# An antibody interface on a bacterial inner membrane protein

A loop proline sat at the centre of this site, within reach of both chains of an antibody Fv. It belonged to the target, a putative inner membrane protein from bacteria. All structures were predicted, and each mutant's effect on binding was estimated from its computed interface rather than measured.

Target sequence: MTTPCFRYQWDAAKALANRRKHGVSFDVAVGVFRDPLALTIADPAHSETEERWITLGVVPETGLLVVVHTWAEWSENEIDVRMISARRASRREQRDYEGGDL

Starting Fv: VH: QVQLVQSGAEVKKPGASVKVSCKASGYTFTDYPINWMRQAPGQGLEWMGWIIPSSGGTTYADKFQGRVTFTLDTSISTAYMELSRLRSDDTAVYYCARFNSDPDGIWALDIWGQGTLVTVSS VL: DVVMTQSPLSLPVTLGQPASISCRSSQSSPNPWQIDHLHWYLQKPGQSPQLLIYEVSNRFSGVPDRFSGSGSGTDFTLKISRVEAEDVGVYYCMQIINRRFTFGQGTKLEIK

Computed backbone of the complex, before any changes:
């Protein structure tokens, strides 16, 4: 009956590389998980080693982002989300968000 | 100061269309989605869909798909809902509401319009 | 389609007594990394709905602390520790799942 607690984690070197490549910080990108209109699909390219997910969601004042991440339950009602990459959505991905399908 | 003001009551015949306006003031219109709900007399709230003012993107509830259209005029901070092929069971109060999507905010419908009564009768 | 079921639908309460409203969703949030987008609204007689509780348990600005929300998964509860005359109206839960907004049927709270 308790509300889950969320922890957001990432590799510091990957976060710096992502900011250099895409201009997006993981600190900001975690905001996609609060968007109730966000769209998520499984990332099939990595399903054999770990389950990865692609979430398309809006972070206010930043815009529509594409986030690749994992998840795990750390303990009862404690959810870990590991950030792998984050970038701004393409025009096609923006149309997907507006239409409600990936 | 932050408010949504809707157009006045309408009386329509079956088969006609109605267009309800929802004018925003006191905030940046393009920052927040607008949702439309209705409430038939003595009944509960029913969600009809939403529109994103910054892009014009829409989602319609399945029940209204094909009969409802949401549009905008961003120059006057106004959203519109048009419902076509009206039936007597479309008689209801229609509401617009702002979805507060601020990063530290609520992620909920925080500001509602006053409602617009649409009566459909022969 | 998601169905939100409220219980009770009619709630007569004596002033100063506690009240509790249950809201049950036919579907849990689809993704464990997303918060529960469950909210509570009050529609006072002759008024538009107003936000009371957002994201399960957070009171909206100006809402007295006698209101509280709790729950997770598919089961959610609104509690009023001591009912006052101004609390009369219809209470709605609403949940956002898969980009769809679903309201419960409403619970009419009356002073008996």
């Amino acid at each position: 009956m308790t509300t889950p607690c969320f922890r957001y984690q990432w590799d510091a070197a990957k976060a710096l590389a992502n900011r250099r490549k895409h201009g997006v910080s993981f600190d900001v990108a975690v905001g996609v998980f609060r968007d109730p209109l966000a769209l998520t699909i499984a990332d099939p390219a990595h399903s054999e080693t770990e389950e990865r997910w692609i979430t398309l969601g809006v972070v206010p004042e930043t815009g529509l982002l594409v986030v690749v991440h994992t998840w795990a339950e750390w303990s009862e009602n404690e959810i870990d989300v590991r950030m792998i990459s984050a970038r701004r959505a393409s025009r096609r991905e923006q149309r997907d968000y507006e239409g409600g399908d990936l | 100061q932050v408010q949504l003001v809707q157009s006045g009551a309408e009386v329509k015949k079956p088969g006609a269309s109605v267009k309800v306006s929802c004018k925003a003031s006191g905030y940046t219109f393009t920052d927040y989605p607008i949702n439309w709900m209705r409430q038939a007399p003595g009944q509960g709230l029913e969600w009809m869909g939403w529109i994103i003012p910054s892009s014009g993107g829409t989602t319609y509830a399945d029940k209204f798909q094909g009969r409802v259209t949401f549009t905008l005029d961003t120059s006057i901070s106004t959203a519109y809902m048009e419902l076509s092929r009206l039936r007597s069971d479309d008689t209801a109060v229609y509401y617009c509401a702002r979805f507060n999507s601020d990063p530290d905010g609520i992620w909920a419908l925080d500001i509602w319009g006053q409602g617009t009564l649409v009566t459909v009768s022969s | 389609d998601v169905v939100m079921t409220q219980s009770p639908l009619s709630l007569p309460v004596t002033l100063g007594q506690p009240a509790s409203i249950s809201c049950r969703s036919s579907q849990s949030s689809p993704n464990p990394w997303q918060i529960d987008h469950l909210h509570w609204y009050l529609q006072k007689p002759g008024q538009s709905p107003q936000l009371l509780i957002y994201e399960v348990s957070n009171r909206f600005s100006g809402v007295p602390d006698r209101f509280s929300g709790s729950g997770s998964g598919t089961d959610f509860t609104l509690k009023i520790s001591r009912v006052e005359a101004e609390d009369v109206g219809v209470y709605y839960c609403m949940q956002i799942i898969n980009r769809r907004f679903t309201f419960g049927q409403g619970t009419k709270l009356e002073i008996k």

Antibody residues are labelled HC (heavy chain) or LC (light chain) and numbered sequentially along each chain. Unlabelled residues belong to the target.

Initially, HC Phe99, HC Trp107, LC His37 and LC Ile96 surrounded that proline, Pro36. LC Trp33 lay against a largely aromatic patch of Phe33, Thr40, Trp53, His69 and Trp71, while LC Arg99 hydrogen-bonded to the backbones of Leu37 and Tyr97.

## CDR-L1 and the aromatic patch

The first mutant, HC Trp107Tyr with LC Trp33Ile, ranked far lower than the start. No reliable pose emerged. Both mutations shrank a broad packing surface, a plausible cost that could not be divided between them.

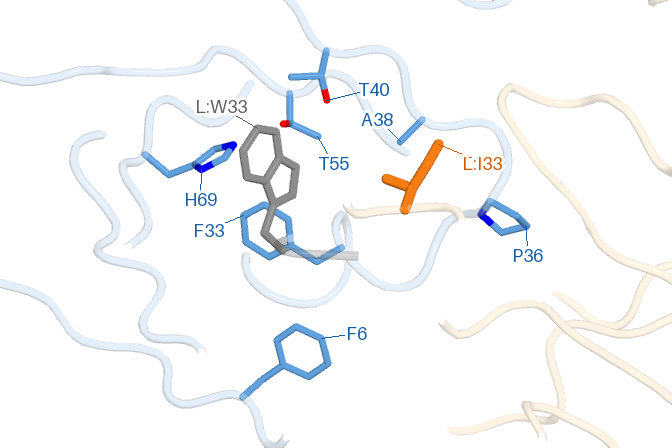
LC Trp33Ile overlaid on the earlier pose near Phe33, Thr40 and His69, with the old side chain gray, the new one orange and target residues blue. These views use one predicted model apiece and draw its polar contacts as dashes; only those that persist from model to model count as bonds in the text.

HC Asp102Ser with LC Ile35Pro ranked higher, becoming the current lead. HC residue 102 still only grazed Pro60. LC Pro35 kept the packing on Phe6 but left Arg34, and LC His37 lost its hydrogen bond to the Arg34 backbone. In exchange, LC Gln34 bonded to the backbones of Phe33 and Asp35. Proline restricts backbone rotation and may have shaped the loop favorably.

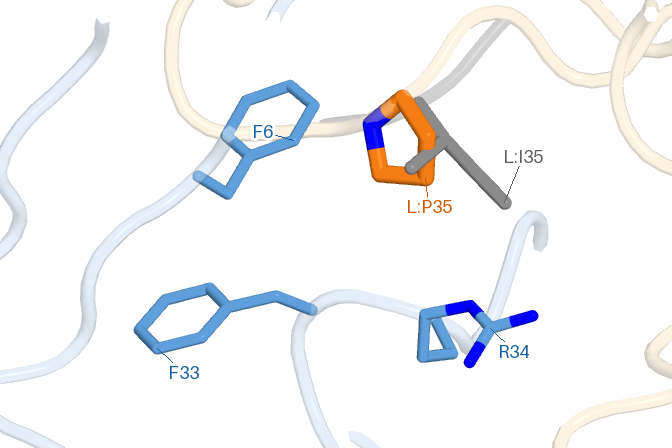
LC Ile35Pro beside Phe6, Phe33 and Arg34.

Adding HC Ser101Pro and LC Asn31Tyr raised the rank again, and both were carried forward. HC residue 101 stayed marginal to Pro60. Where LC Asn31 had skimmed Thr40, tyrosine packed on Thr40 and Trp53, probably a better match for this aromatic surface. LC Gly71 also gained a backbone hydrogen bond to Thr3, although the new LC Gln34 bonds disappeared.

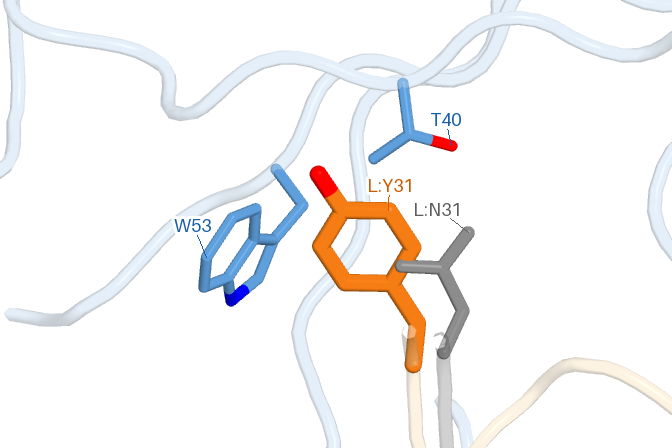
LC Asn31Tyr beside Thr40 and Trp53.

## CDR-H3 and the surface around Pro36

HC Pro101Met, HC Trp107Asp and LC Trp33Leu together ranked lower than the current lead. The aspartate traded tryptophan's packing on Arg34, Asp35, Pro36 and Pro60 for a salt bridge to Arg34, while methionine covered part of that surface. The pose shifted, and LC Leu33 met Glu73 and Ile79 instead of the aromatic patch. These new contacts apparently fell short of the old ones.

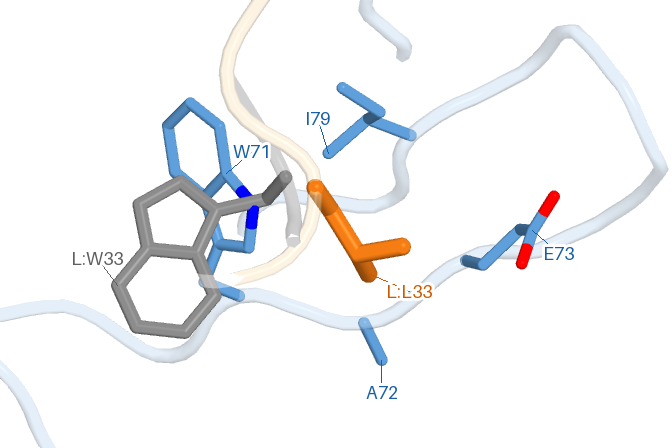
LC Trp33Leu near Trp71, Glu73 and Ile79, with the old binder overlaid on the new pose.

Pairing HC Trp107Arg with LC His37Gln gave a far lower rank. The glutamine still packed on Pro36. The arginine contacted Arg34 and bonded to its backbone, but gave up Asp35, Pro36 and Pro60. A flexible, charged chain seemed a poor substitute for a flat ring against prolines.

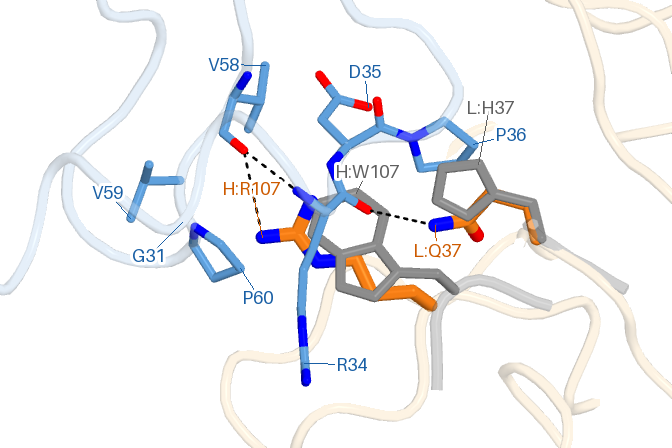
HC Trp107Arg and LC His37Gln around Arg34, Asp35, Pro36 and Pro60.

## The light-chain loops

LC Trp33Pro with LC Arg99Phe also ranked far lower. The complex could not be placed with confidence, leaving only chemical inference: proline lacks an aromatic face, and phenylalanine cannot supply arginine's hydrogen bonds.

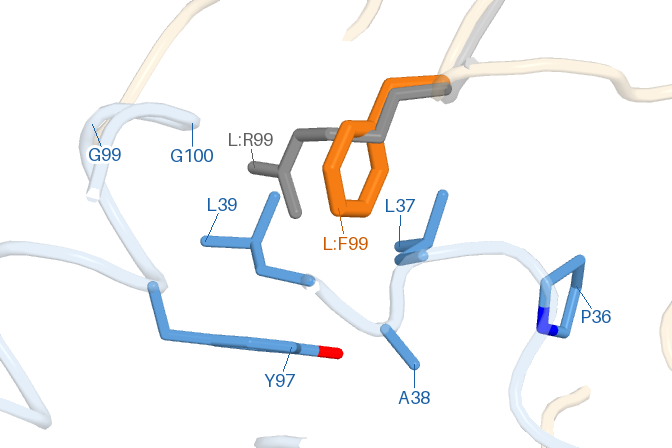
LC Arg99Phe overlaid on the earlier pose near Leu37, Leu39 and Tyr97.

The mutant combining HC Asp104Gln, LC Tyr31His and LC Trp33Phe fell far below the current lead. Both smaller rings kept their predecessors' partners. HC residue 104 lost a glancing contact with Arg34, and LC Arg99 came off Leu39. These modest changes did not explain so large a drop.

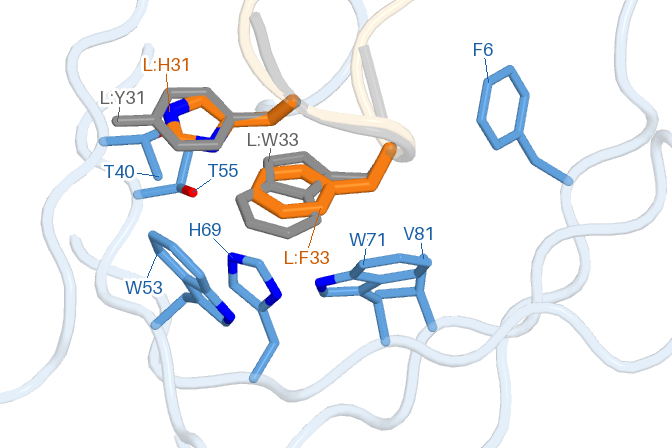
LC Trp33Phe and LC Tyr31His near Thr40, Trp53, His69 and Trp71.

A far lower rank followed HC Trp107Asp with LC Arg99His. There was no dependable pose to inspect. Aspartate removed the ring that had covered Pro36, and histidine was probably too short to bridge the Leu37 and Tyr97 backbones.

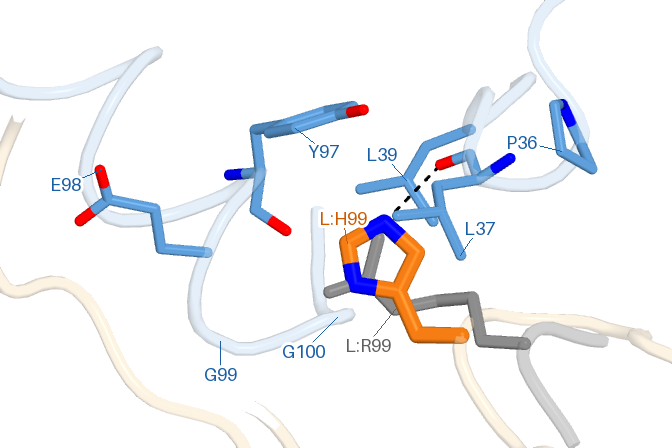
LC Arg99His near Leu37, Tyr97 and Gly100.

LC Pro35Asn with LC His37Trp ranked about level with the current lead and was not kept. LC residue 35 made only faint contacts before and after. Tryptophan extended histidine's packing on Pro36 to Asp35, and LC Glu55 gained a salt bridge to Arg34. Extra contacts thus did not guarantee a higher rank.

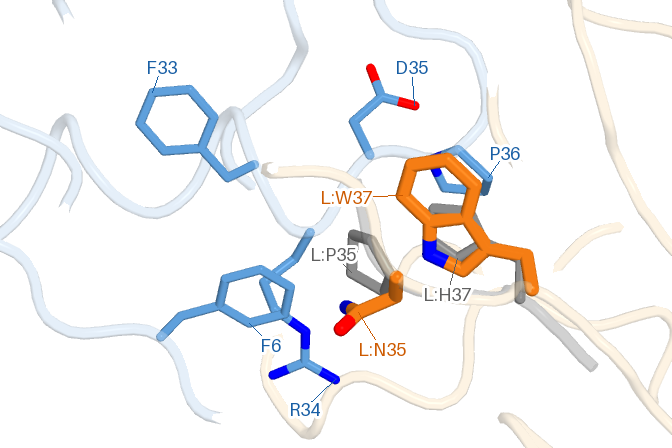
LC His37Trp and LC Pro35Asn around Phe6, Arg34, Asp35 and Pro36.

## The CDR3 loops and their neighbors

With HC Gly105Trp, LC Pro32Trp and LC Arg99Ile, the design ranked far lower. Its pose was uncertain. The tryptophans may have crowded Arg34 and Trp71, where compact residues had sat, while isoleucine offered no side-chain hydrogen bond donor.

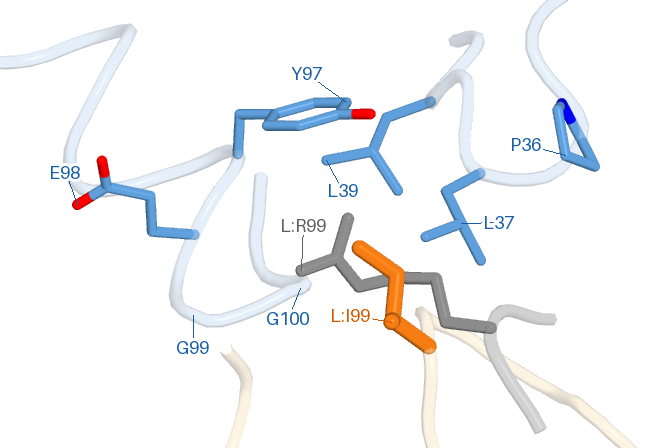
LC Arg99Ile near Leu37, Leu39 and Tyr97.

HC Pro103Met plus HC Trp107His likewise ranked far lower. Methionine only brushed Pro60, where proline had packed. Histidine held Arg34 through packing and a bond to its backbone, but lost Asp35, Pro36 and Pro60. As with arginine here, a polar contact apparently could not replace broad coverage.

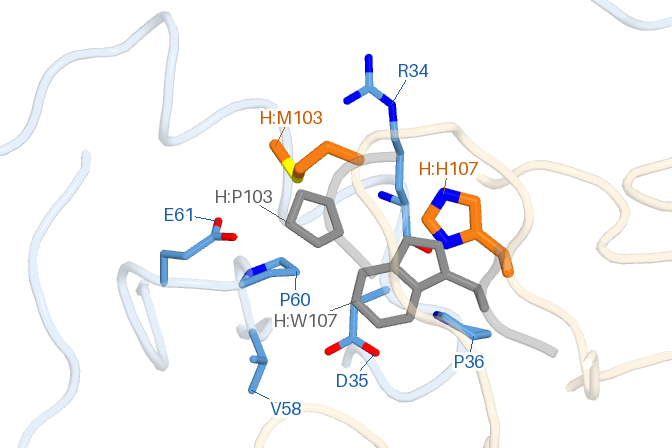
HC Trp107His and HC Pro103Met around Arg34, Pro36 and Pro60.

LC Trp33Tyr with LC Arg99Phe landed far below the current lead. No trustworthy pose was found. Tyrosine preserved aromatic character, but its effect could not be separated from the loss of arginine's hydrogen bond donors.

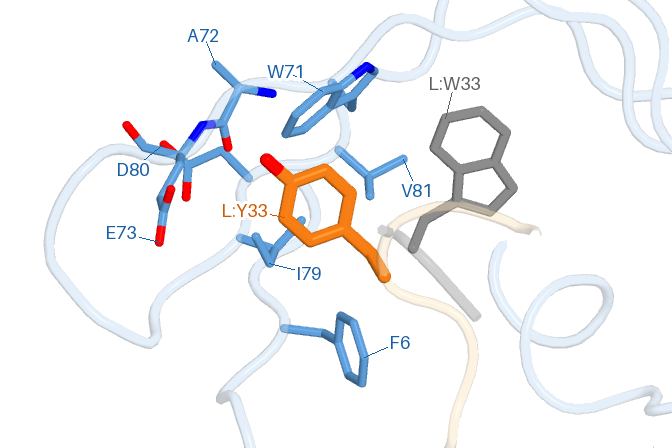
LC Trp33Tyr overlaid on the earlier pose near Phe6, Trp71 and Ile79.

The combination of LC Trp33Gln, LC Gln34Asn and LC Arg99Val ranked far lower too. Its contacts could not be established. Since LC Gln34 had only skimmed Phe6 and Thr40, removal of the well-engaged tryptophan and arginine was the likelier cause.

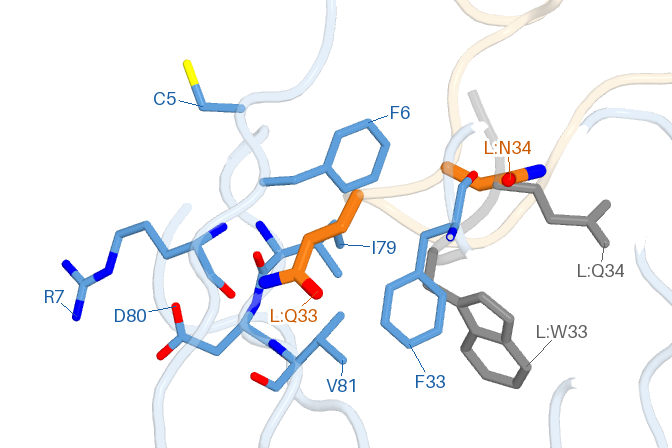
LC Trp33Gln and LC Gln34Asn overlaid on the earlier pose near Phe6, Phe33 and Ile79.

## CDR-H2 beside Leu37 and Glu98

HC Trp50Phe, HC Gly57Pro and HC Ser102Leu together ranked higher, and this mutant became the current lead. Phenylalanine retained Leu37, proline packed on Glu98 where glycine had hardly reached it, and leucine made no stable contact. HC Pro101 took over packing on Pro60 from HC Pro103, while HC Trp107 exchanged Arg34 and Asp35 for Val58. A closer fit at Glu98 may have helped, but no mutation was tested alone.

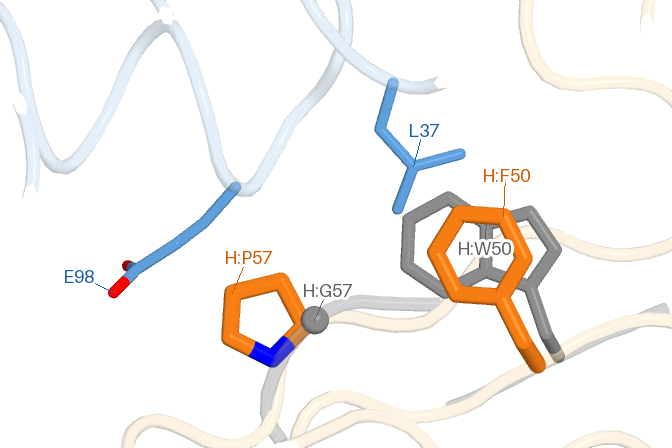
HC Trp50Phe and HC Gly57Pro beside Leu37 and Glu98.

Against this lead, HC Phe50Trp, HC Ile52Phe and LC Trp33Phe ranked lower. HC residue 52, previously unengaged, packed on Leu37, Tyr97 and Glu98, whereas HC residue 50 left Leu37 and HC Trp107 left Pro60. LC Phe33 again kept tryptophan's partners in a lower-ranked mutant, hinting that a smaller ring filled the patch less fully.

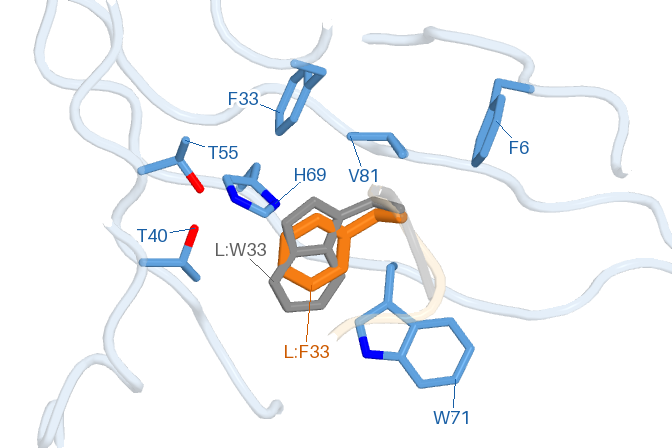
LC Trp33Phe among Phe33, Thr40, His69 and Trp71.

## The aromatic patch and its rim

LC Tyr31Asn with LC Trp33Ile ranked far lower. Asparagine lost Trp53 and scarcely met Thr40, while isoleucine kept only Phe33 and Trp71. Thinner coverage of the patch was the likely reason.

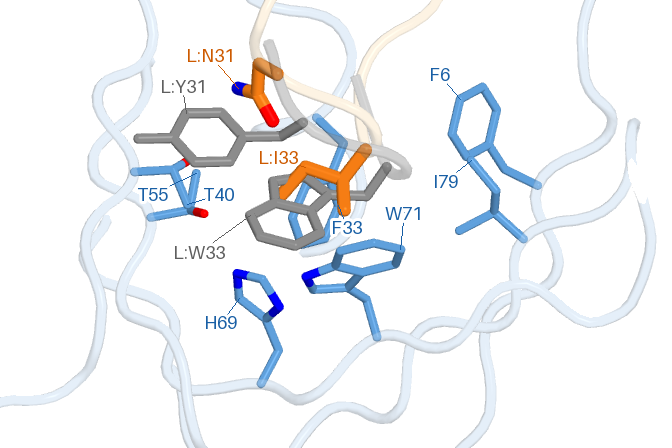
LC Trp33Ile and LC Tyr31Asn near Phe33, Thr40 and Trp71.

For HC Pro57His with LC Trp33Thr, the rank was again far lower. Histidine added a bond to the Glu98 backbone and packing on Gly99. Threonine, however, lost Thr40 and Trp53, and LC Tyr31 also slipped off Trp53, which seemingly outweighed those gains.

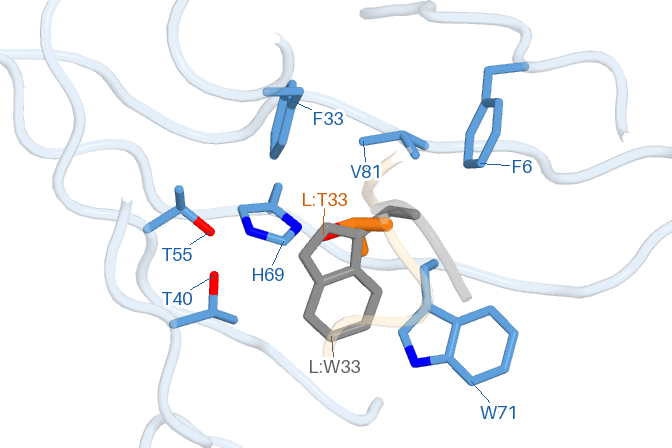
LC Trp33Thr near Phe33, His69 and Trp71.

LC Trp33Ser with LC Asp36Phe ranked far below the current lead. Phenylalanine packed on Thr2 and Pro4, where aspartate had only grazed Pro4, but serine retained just Trp71. Packing at the target's N-terminus apparently could not offset a mostly vacated patch.

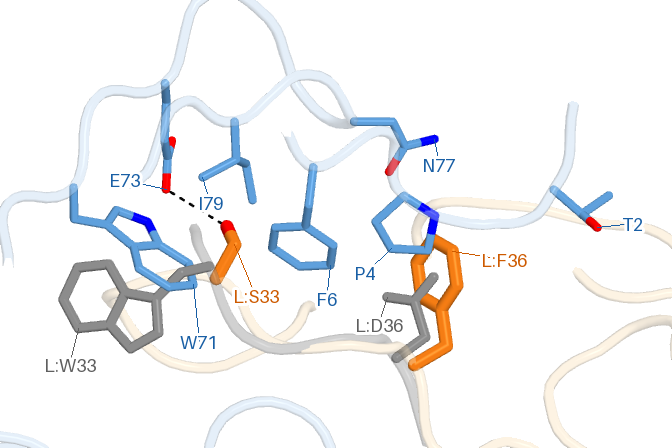
LC Trp33Ser and LC Asp36Phe near Thr2, Pro4 and Trp71.

## The whole interface

The best design was the mutant that introduced HC Trp50Phe, HC Gly57Pro and HC Ser102Leu. It also carried HC Ser101Pro, LC Asn31Tyr and LC Ile35Pro, ranked far higher than the start, and had a confidently predicted interface.

Final Fv: VH: QVQLVQSGAEVKKPGASVKVSCKASGYTFTDYPINWMRQAPGQGLEWMGFIIPSSGPTTYADKFQGRVTFTLDTSISTAYMELSRLRSDDTAVYYCARFNPLPDGIWALDIWGQGTLVTVSS VL: DVVMTQSPLSLPVTLGQPASISCRSSQSSPYPWQPDHLHWYLQKPGQSPQLLIYEVSNRFSGVPDRFSGSGSGTDFTLKISRVEAEDVGVYYCMQIINRRFTFGQGTKLEIK

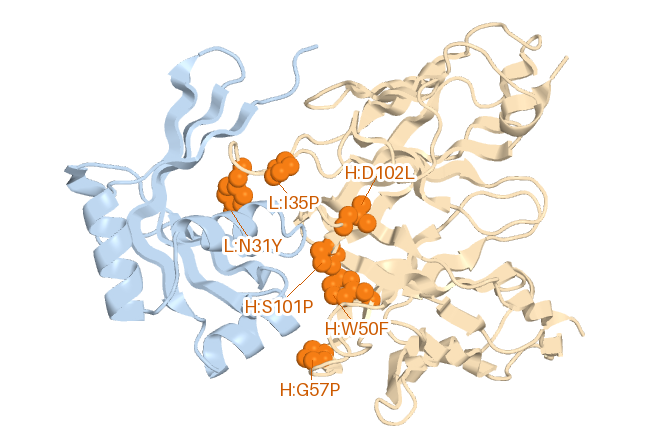
The final complex, with the target pale blue, the binder pale orange and side chains that differ from the start as orange spheres.

Because mutations always came in groups, preferences at single positions remained inferences. The predictions favored tryptophan at LC 33 against the aromatic patch, tryptophan at HC 107 across Pro36 and Pro60, and arginine at LC 99, long enough to hydrogen-bond to the Leu37 and Tyr97 backbones. Around this core, they favored tyrosine at LC 31 beside Trp53, phenylalanine at HC 50 on Leu37, and prolines at LC 35, HC 57 and HC 101.

The predictions argued against replacing either core tryptophan with a smaller or more polar residue, even another aromatic, and against shorter or nonpolar substitutes for LC Arg99. Every mutant that altered one of these positions ranked lower, whatever it gained elsewhere.